A nanobody against cyanophage baseplate Pam3 plug gp18 domain-containing protein

The nanobody covered a patch of beta strands, the neighbouring loops and the N-terminal tip of its target, the cyanophage baseplate Pam3 plug gp18 domain-containing protein from Salmonella enterica. All structures and binding outcomes here were computed, and none was measured.

Target: MMKIHEIPLTPDNQHFSIQLAGRNLILKLIFRDEAGWIMDISDEHSTIISGVPLIPGTDLLSQYPDINLGGKFQVVSDDDSREYPSQSNLGINSHLYFIED

Starting nanobody: ELQLVESGGGLVQAGGSLTVSCAASGDTLRIILMGWSRQAPGKERELVAEINMFGDIEYADTVKGRFTISRDNAKNTLYLQMNSLKPEDTAMYYCAALRSPRGVTTLHWGQGTQVTVSG

In silico complex, binder last:
Amino acid sequence: MMKIHEIPLTPDNQHFSIQLAGRNLILKLIFRDEAGWIMDISDEHSTIISGVPLIPGTDLLSQYPDINLGGKFQVVSDDDSREYPSQSNLGINSHLYFIED
Amino acid sequence: ELQLVESGGGLVQAGGSLTVSCAASGDTLRIILMGWSRQAPGKERELVAEINMFGDIEYADTVKGRFTISRDNAKNTLYLQMNSLKPEDTAMYYCAALRSPRGVTTLHWGQGTQVTVSG
């Protein structure tokens, strides 16, 4: 069975540790007025990538093929699968998933 | 409440083809994964094929190249096209769905549809 993890988010700037595909990651979510929700990903040692926008539809890291986290991040909205997460609806109507390879 | 109803099972000759269907109704929001499992008498239930909400598909090795899973989102219906059927494919075929409505995942099963392959 495929392993799909919903990453629990709130409509707040936040950072937290989470284990995904056997790795301990630190996710940081910040809403920026012109850019929308932005995610930084790090581990216990260093930053893996910063400035990843939460764009619905496809693998958020598709433009960075050298980054291998053992899965992919994807965003979906309850109302419209192509709707961007708003400042007020992240984790409420807009959801972040990690799909293990 | 999510309800899953399988149909399309029956008796088929070895080498033949059959399509089974699973209609999802009720609380269909936030179904993140659907799939088919099968159970032959005296055996453990085994995963056959699954498809997630993003269109990623996995098959059991025993059915790769012979079975095709697909999903019609407009009809909330999951399909399994079974080709080149063998007597060892004889089993009760169960539809399953994983729902995640508020970060809590729940697994739902249908009642199953019997597929019998005679040689």
């Amino acid at each position: 069975m495929m392993k799909i993890h919903e990453i629990p988010l709130t409509p707040d700037n936040q950072h937290f540790s989470i284990q995904l595909a056997g790795r301990n990651l630190i996710l940081k979510l910040i809403f920026r007025d012109e850019a929308g929700w932005i995610m930084d990903i790090s581990d216990e040692h260093s930053t893996i990538i910063s400035g990843v926008p939460l764009i619905p539809g496809t693998d958020l890291l598709s433009q960075y093929p050298d980054i291998n986290l053992g899965g992919k991040f994807q965003v979906v909205s309850d109302d419209d699968s192509r709707e961007y997460p708003s400042q007020s609806n992240l984790g409420i109507n807009s959801h972040l998933y990690f799909i293990e390879d | 409440e999510l309800q899953l109803v399988e149909s399309g099972g029956g008796l088929v000759q070895a080498g033949g083809s059959l399509t089974v269907s699973c209609a999802a109704s009720g609380d269909t929001l936030r179904i993140i994964l659907m799939g088919w499992s099968r159970q032959a008498p005296g055996k453990e239930r085994e995963l056959v094929a699954e498809i997630n909400m993003f269109g990623d598909i996995e098959y059991a090795d025993t059915v790769k190249g012979r079975f095709t899973i697909s999903r019609d989102n407009a009809k909330n219906t999951l399909y399994l096209q079974m080709n080149s059927l063998k007597p060892e494919d004889t089993a009760m075929y169960y539809c399953a769905a994983l729902r995640s409505p508020r970060g809590v995942t729940t697994l739902h099963w249908g009642q199953g549809t019997q597929v019998t392959v005679s040689g």

Numbering runs sequentially along each chain, without an antibody scheme. At the start, CDR1 and CDR2 lay against target M1 and M2 and a largely hydrophobic surface formed by I4, V76, Y97 and I99. The binder's R30 and D56 made salt bridges, and CDR3 hydrogen-bonded to target E6. Each variant was made by mutating the incumbent, the best nanobody up to that point.

1. With E to W at position 50, the nanobody was predicted to bind far more weakly. E50, in CDR2, had rested against target M1 and M2 and hydrogen-bonded to the M2 backbone. The variant could not be placed reliably, perhaps because the bulky indole neither fitted this space nor replaced the carboxylate as an acceptor.

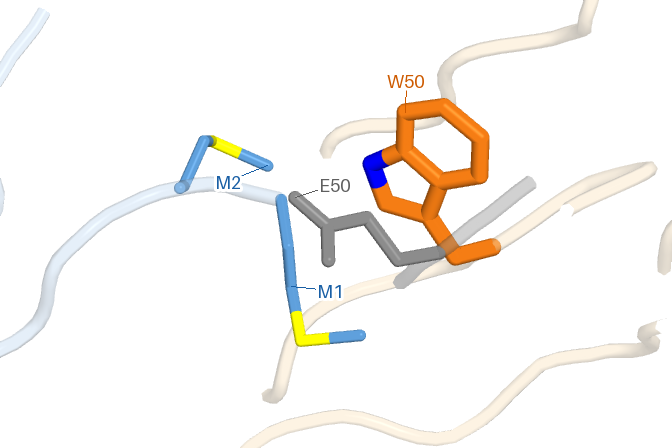
E to W at position 50 beside target M1 and M2, with the old side chain gray, the new one orange and target residues blue. In every panel, a dashed line is a polar contact in that particular model; only those that persist from model to model count as bonds in the text.

2. Combining I to L at position 32, F to Y at 54, S to T at 100 and L to E at 107 sent computed binding sharply down. I32 and F54 had shared target Y97, S100 had hydrogen-bonded to target E6, and L107 had no consistent partner. Although the changes at the contacting positions were conservative, no dependable complex emerged to show which mutation mattered.

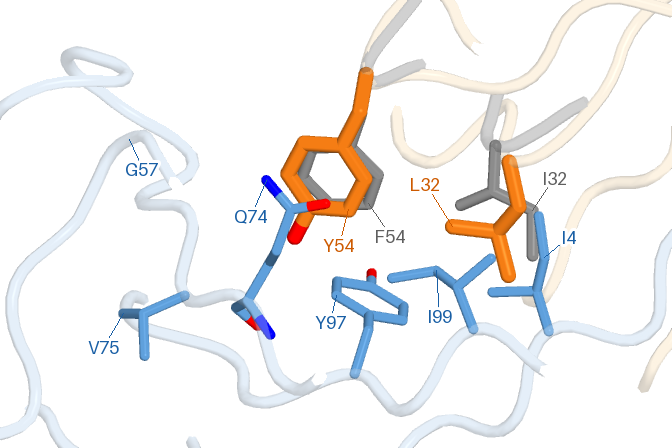
F to Y at position 54 and I to L at 32, overlaid on the earlier pose near target I4, Q74, Y97 and I99.

3. A variant with N to F at position 52, F to M at 54, S to M at 100 and R to S at 102 was predicted to bind worse. N52 had sat against target M2 and I4, where a phenyl ring may have been too large. The mutations also removed F54's ring and S100's hydroxyl, and with the binding geometry uncertain, the cause stayed open.

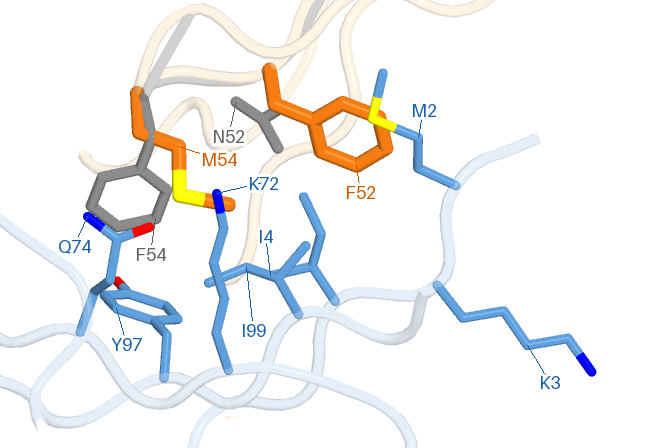
F to M at position 54 and N to F at 52, overlaid on the earlier pose near target M2, I4 and Y97.

4. Pairing I to W at position 51 with F to Y at 54 was predicted to destabilize the complex severely. I51 had only grazed target M2, while F54 had lain against target Q74, Y97 and I99. No clear binding mode remained. Tryptophan may have distorted CDR2, or the tyrosine hydroxyl may have lacked room.

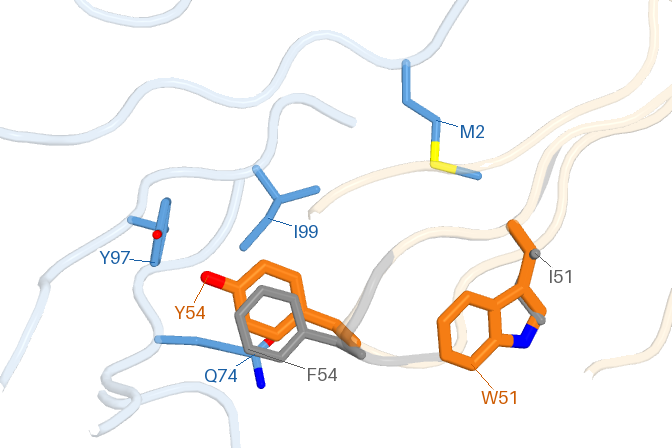
F to Y at position 54 and I to W at 51, overlaid on the earlier pose near target M2, Q74, Y97 and I99.

5. After R to S at position 30, computed binding went down steeply. This CDR1 arginine had formed salt bridges with target E6 and D78 and hydrogen bonds with target H95 and Y97. Serine, short and uncharged, presumably could not span that network, and the variant found no settled position.

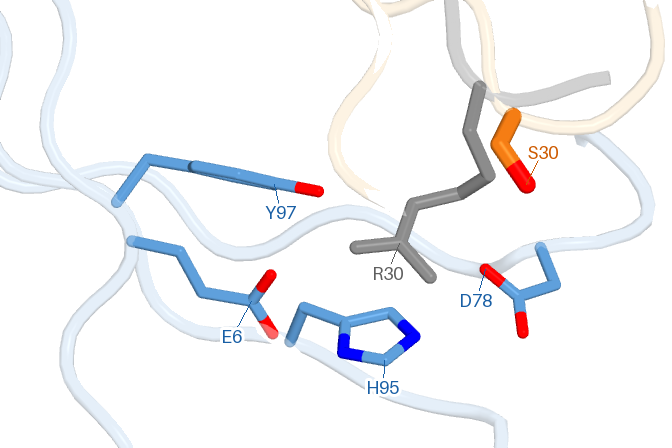
R to S at position 30, with target E6, D78, H95 and Y97.

6. With M to L at position 53, F to V at 54, D to E at 56 and E to K at 58, the nanobody was predicted to bind more tightly and became the incumbent. L53 kept target V76 and Y97 and added I4, which the binder's N52 no longer reached. V54 retained target Q74 and I99 but gave up Y97. E56 preserved the salt bridge to target K72 while losing M2, and K58 still touched target M2. The branched aliphatic pair may have fitted the strand surface more closely, though no mutation was isolated.

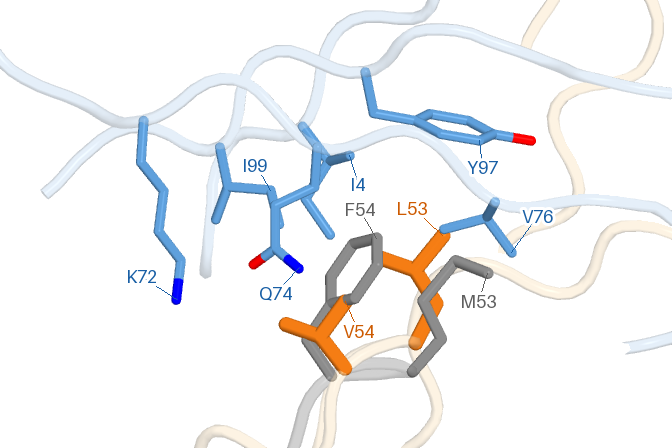
F to V at position 54 and M to L at 53, with target I4, Q74, V76, Y97 and I99.

7. Together, L to A at position 33, N to D at 52, P to L at 101 and G to M at 103 gave a variant predicted to bind far worse. L33 and N52 had both met target M2, and the G103 backbone had hydrogen-bonded to target E6. Lost hydrophobic cover, a new charge or a crowded CDR3 could each have contributed, but there was no trustworthy pose to distinguish them.

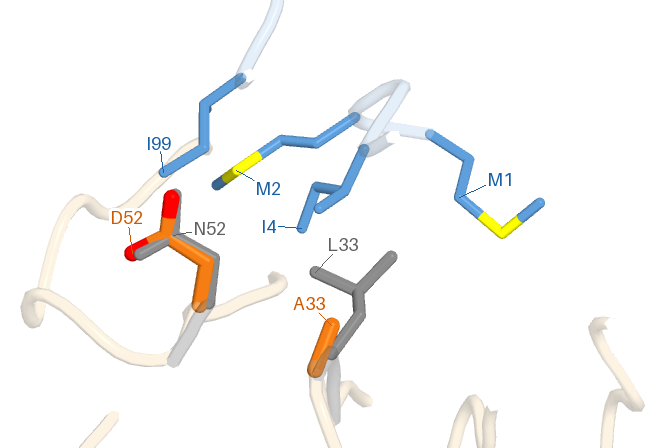
N to D at position 52 and L to A at 33, overlaid on the earlier pose near target M1, M2 and I4.

8. The mutations R to S at position 30 and E to Y at 56 were predicted to destabilize the complex greatly. They removed the charges that had paired with target D78 and K72, respectively, and the nanobody's placement became uncertain. Serine at 30 had been damaging alone, so this said little about tyrosine at 56.

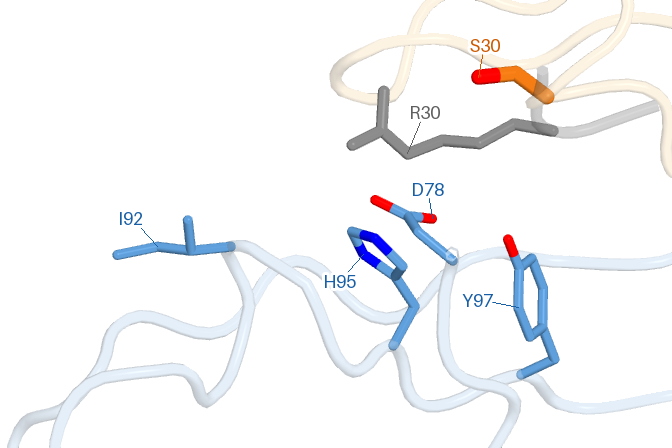
R to S at position 30, overlaid on the earlier pose near target D78, I92, H95 and Y97.

9. With I to V at position 32, L to M at 53, V to F at 54 and R to N at 102, computed binding went down. V32 kept target I4 and Y97. M53 lost target I4, while N52 regained it and F54 recovered target Y97. N102 only brushed target E6, to which the R102 backbone had hydrogen-bonded. The recovered contacts apparently did not offset the other changes.

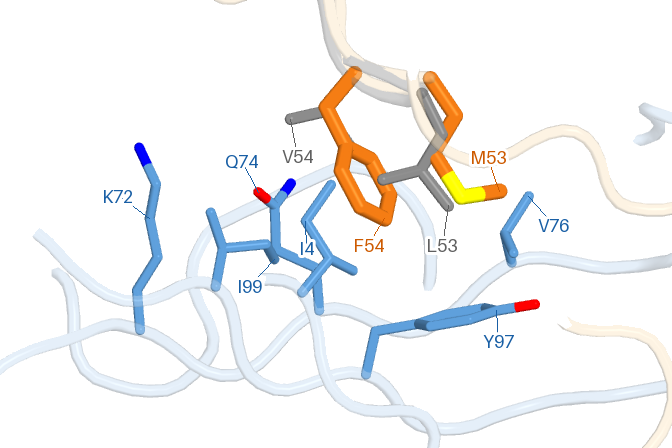
V to F at position 54 and L to M at 53, with target I4, Q74, V76, Y97 and I99.

10. The variant carrying E to I at position 50 was predicted to bind much more weakly. Isoleucine might seem suited to target M1 and M2, but its side chain cannot hydrogen-bond to the M2 backbone, and no convincing complex formed. Like tryptophan earlier, it suggested that hydrophobic contact could not replace that polar anchor.

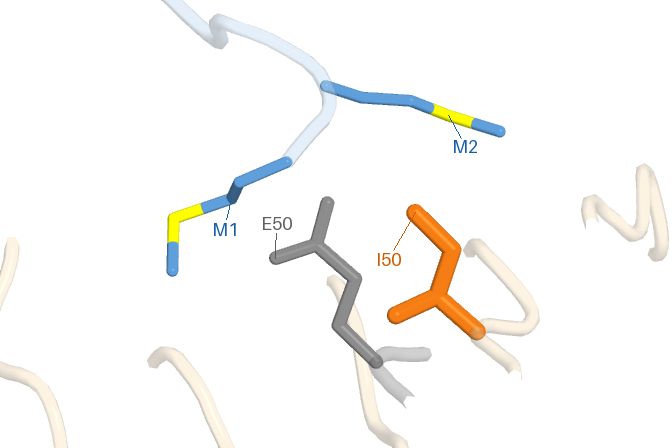
E to I at position 50, with target M1 and M2.

11. Changing E to D at position 56 and K to E at 58 was predicted to stabilize the complex, making this variant the incumbent. The contacts did not explain the gain: D56 still paired with target K72, and E58 still lay against target M2. Since both mutations restored starting residues, the advantage over the start now rested on L53 and V54 together.

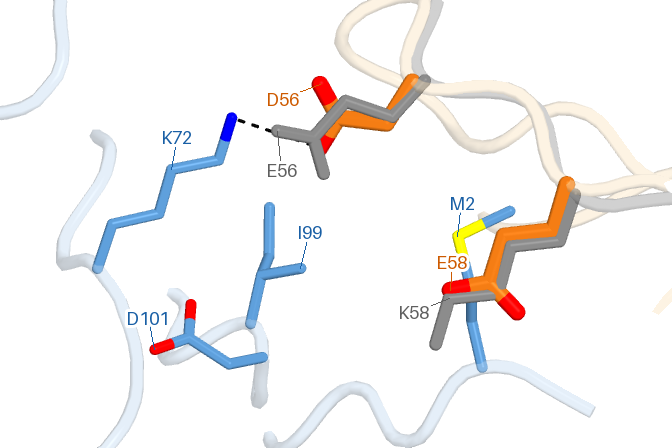
E to D at position 56 and K to E at 58, with target M2 and K72.

12. With I to N at position 57 and R to K at 102, the nanobody was predicted to bind far worse. Either residue at 57 merely skimmed target M2. R102 had hydrogen-bonded to the backbone of target G91, whereas K102 made no lasting contact. Charge alone may not have substituted for the guanidinium group, although asparagine could also have unsettled CDR2.

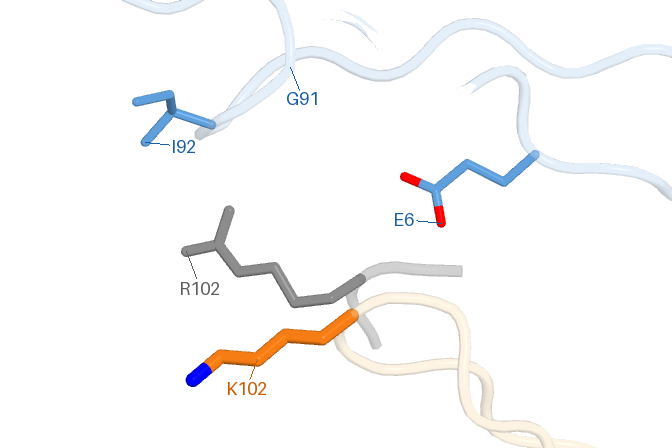
R to K at position 102, with target E6, G91 and I92.

13. Introducing V to F at position 54 and E to K at 58 brought computed binding down. F54 added target V76 and Y97, L107 reached target M1, and K58 stayed on target M2, but L53 lost target I4. The ring may have displaced its neighbour, or the charge reversal may have been costly. Either way, broader contact did not improve the prediction.

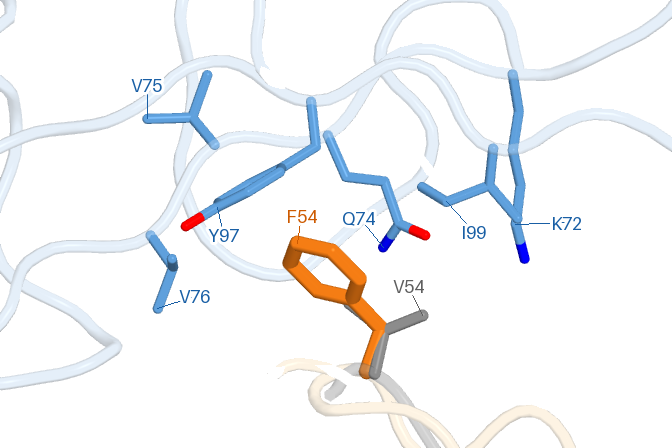
V to F at position 54, with target Q74, V76, Y97 and I99.

14. A combination of R to A at position 30, L to M at 53, S to T at 100 and G to I at 103 was predicted to destabilize the complex severely. Alanine could not reproduce R30's bonds to target D78 and H95, and isoleucine may have strained the backbone that met target E6. The model gave no reliable arrangement from which to apportion the loss.

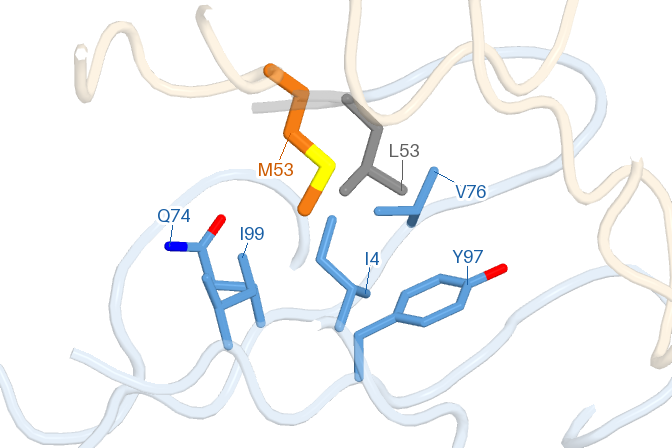
L to M at position 53, with target I4, V76 and Y97.

15. After L to N at position 33 and E to P at 50, computed binding went far down. Both original residues had pressed against target M1 and M2. Asparagine is a poor hydrophobic partner and proline has no side-chain acceptor, so losing this grip on the N terminus probably accounted for the ill-defined complex.

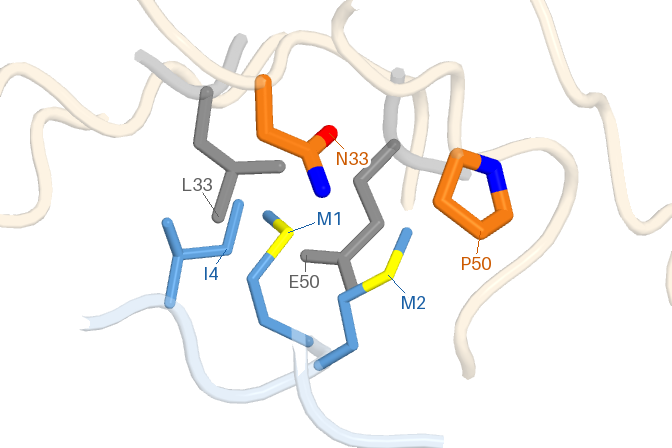
L to N at position 33 and E to P at 50, with target M1, M2 and I4.

16. With L to D at position 53, D to L at 56, S to P at 100 and G to N at 103, the variant was predicted to bind far more weakly. A charge replaced the leucine facing target I4, V76 and Y97, while a hydrocarbon replaced the partner of target K72. Either mismatch, or a stiffer CDR3, could explain why no credible pose appeared.

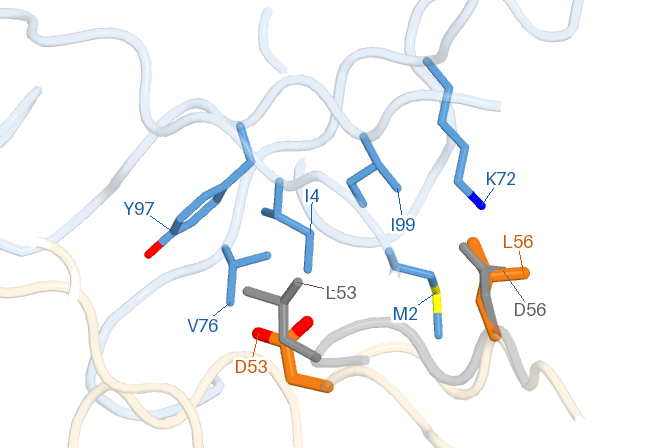
L to D at position 53 and D to L at 56, overlaid on the earlier pose near target I4, K72, V76 and Y97.

17. The variant carrying P to V at position 101 was predicted to bind far better and became the incumbent. P101 had made no consistent contact, and V101 itself only grazed target E6. Its neighbours gained more: S100 and the R102 backbone now hydrogen-bonded to target E6, and R102 also bonded to the backbone of target L9. Removing proline's ring probably let CDR3 settle against the target.

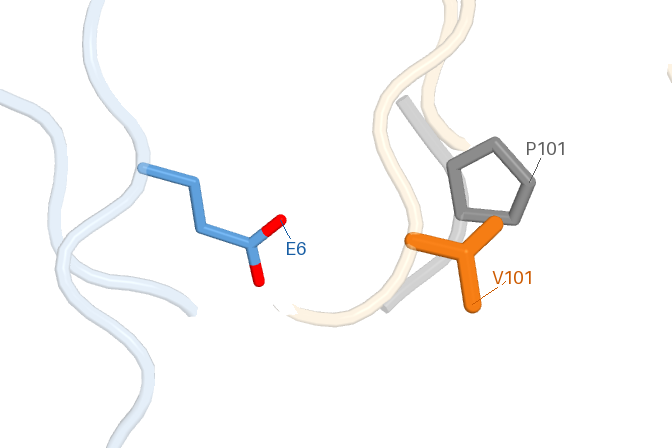
P to V at position 101, with target E6.

18. Combining L to M at position 53, E to K at 58, V to P at 101 and R to N at 102 sent computed binding down. Positions 53 and 58 kept their partners, while D56 gained target M2 and N52 lost target I4. P101 had no steady partner, and N102 lacked R102's hydrogen bonds to target E6, L9 and G91, making CDR3 the likelier source of the loss.

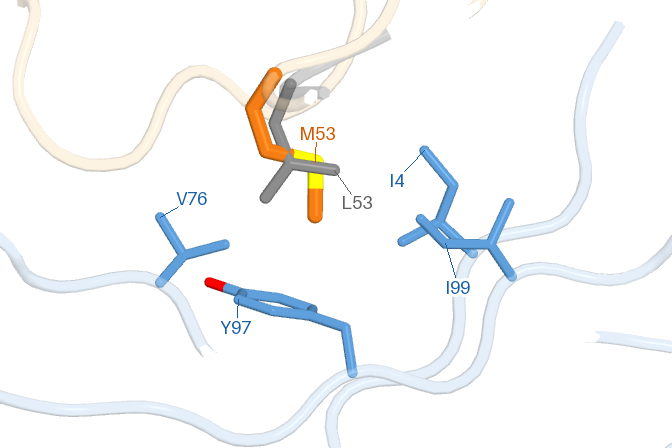
L to M at position 53, with target I4, V76, Y97 and I99.

19. The pair S to G at position 100 and G to P at 103 was predicted to destabilize the complex greatly. Both residues had hydrogen-bonded to target E6, G103 through its backbone. Glycine has no hydroxyl and proline no amide hydrogen, so both bonds were plausibly lost, though the structure was too uncertain to confirm it.

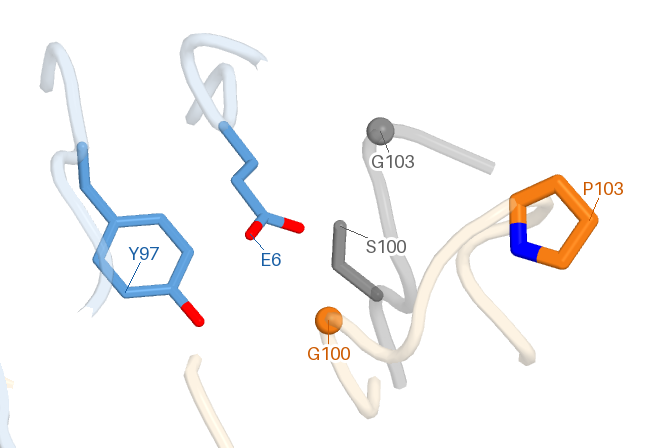
S to G at position 100 and G to P at 103, with target E6 and Y97.

The best design was variant 17, predicted to bind far more tightly than the start. It carried M to L at position 53, F to V at 54 and P to V at 101.

Final nanobody: ELQLVESGGGLVQAGGSLTVSCAASGDTLRIILMGWSRQAPGKERELVAEINLVGDIEYADTVKGRFTISRDNAKNTLYLQMNSLKPEDTAMYYCAALRSVRGVTTLHWGQGTQVTVSG

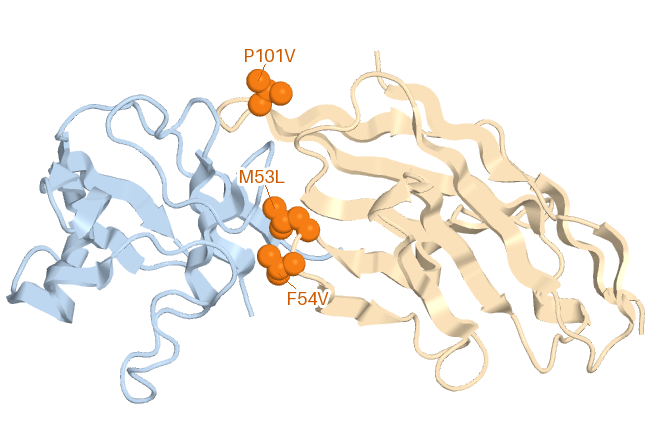
The whole final complex, with the target pale blue, the binder pale orange and side chains that differ from the start as orange spheres.

Against this target, the predictions favored aliphatic side chains on the strands: I32 and L53 over target I4 and Y97, with L53 also on target V76, and V54 beside target Q74 and I99. Around them they favored polar anchors, most clearly R30 for target D78 and H95, and E50 for the backbone of target M2. Less directly tested were L33 covering the target's N-terminal methionines, D56 pairing with target K72 and E58 lying against target M2. In CDR3 they favored valine at 101, flanked by S100, R102 and G103, which offered hydrogen bonds to target E6 and, through R102, to the backbones of target L9 and G91.

The predictions argued most clearly against cutting R30 back to a small residue, putting a hydrophobic side chain at 50 or keeping proline at 101. Aromatics at 54, a charge at 53 and replacements of R102 or G103 also looked worth avoiding, although these were only introduced alongside other mutations.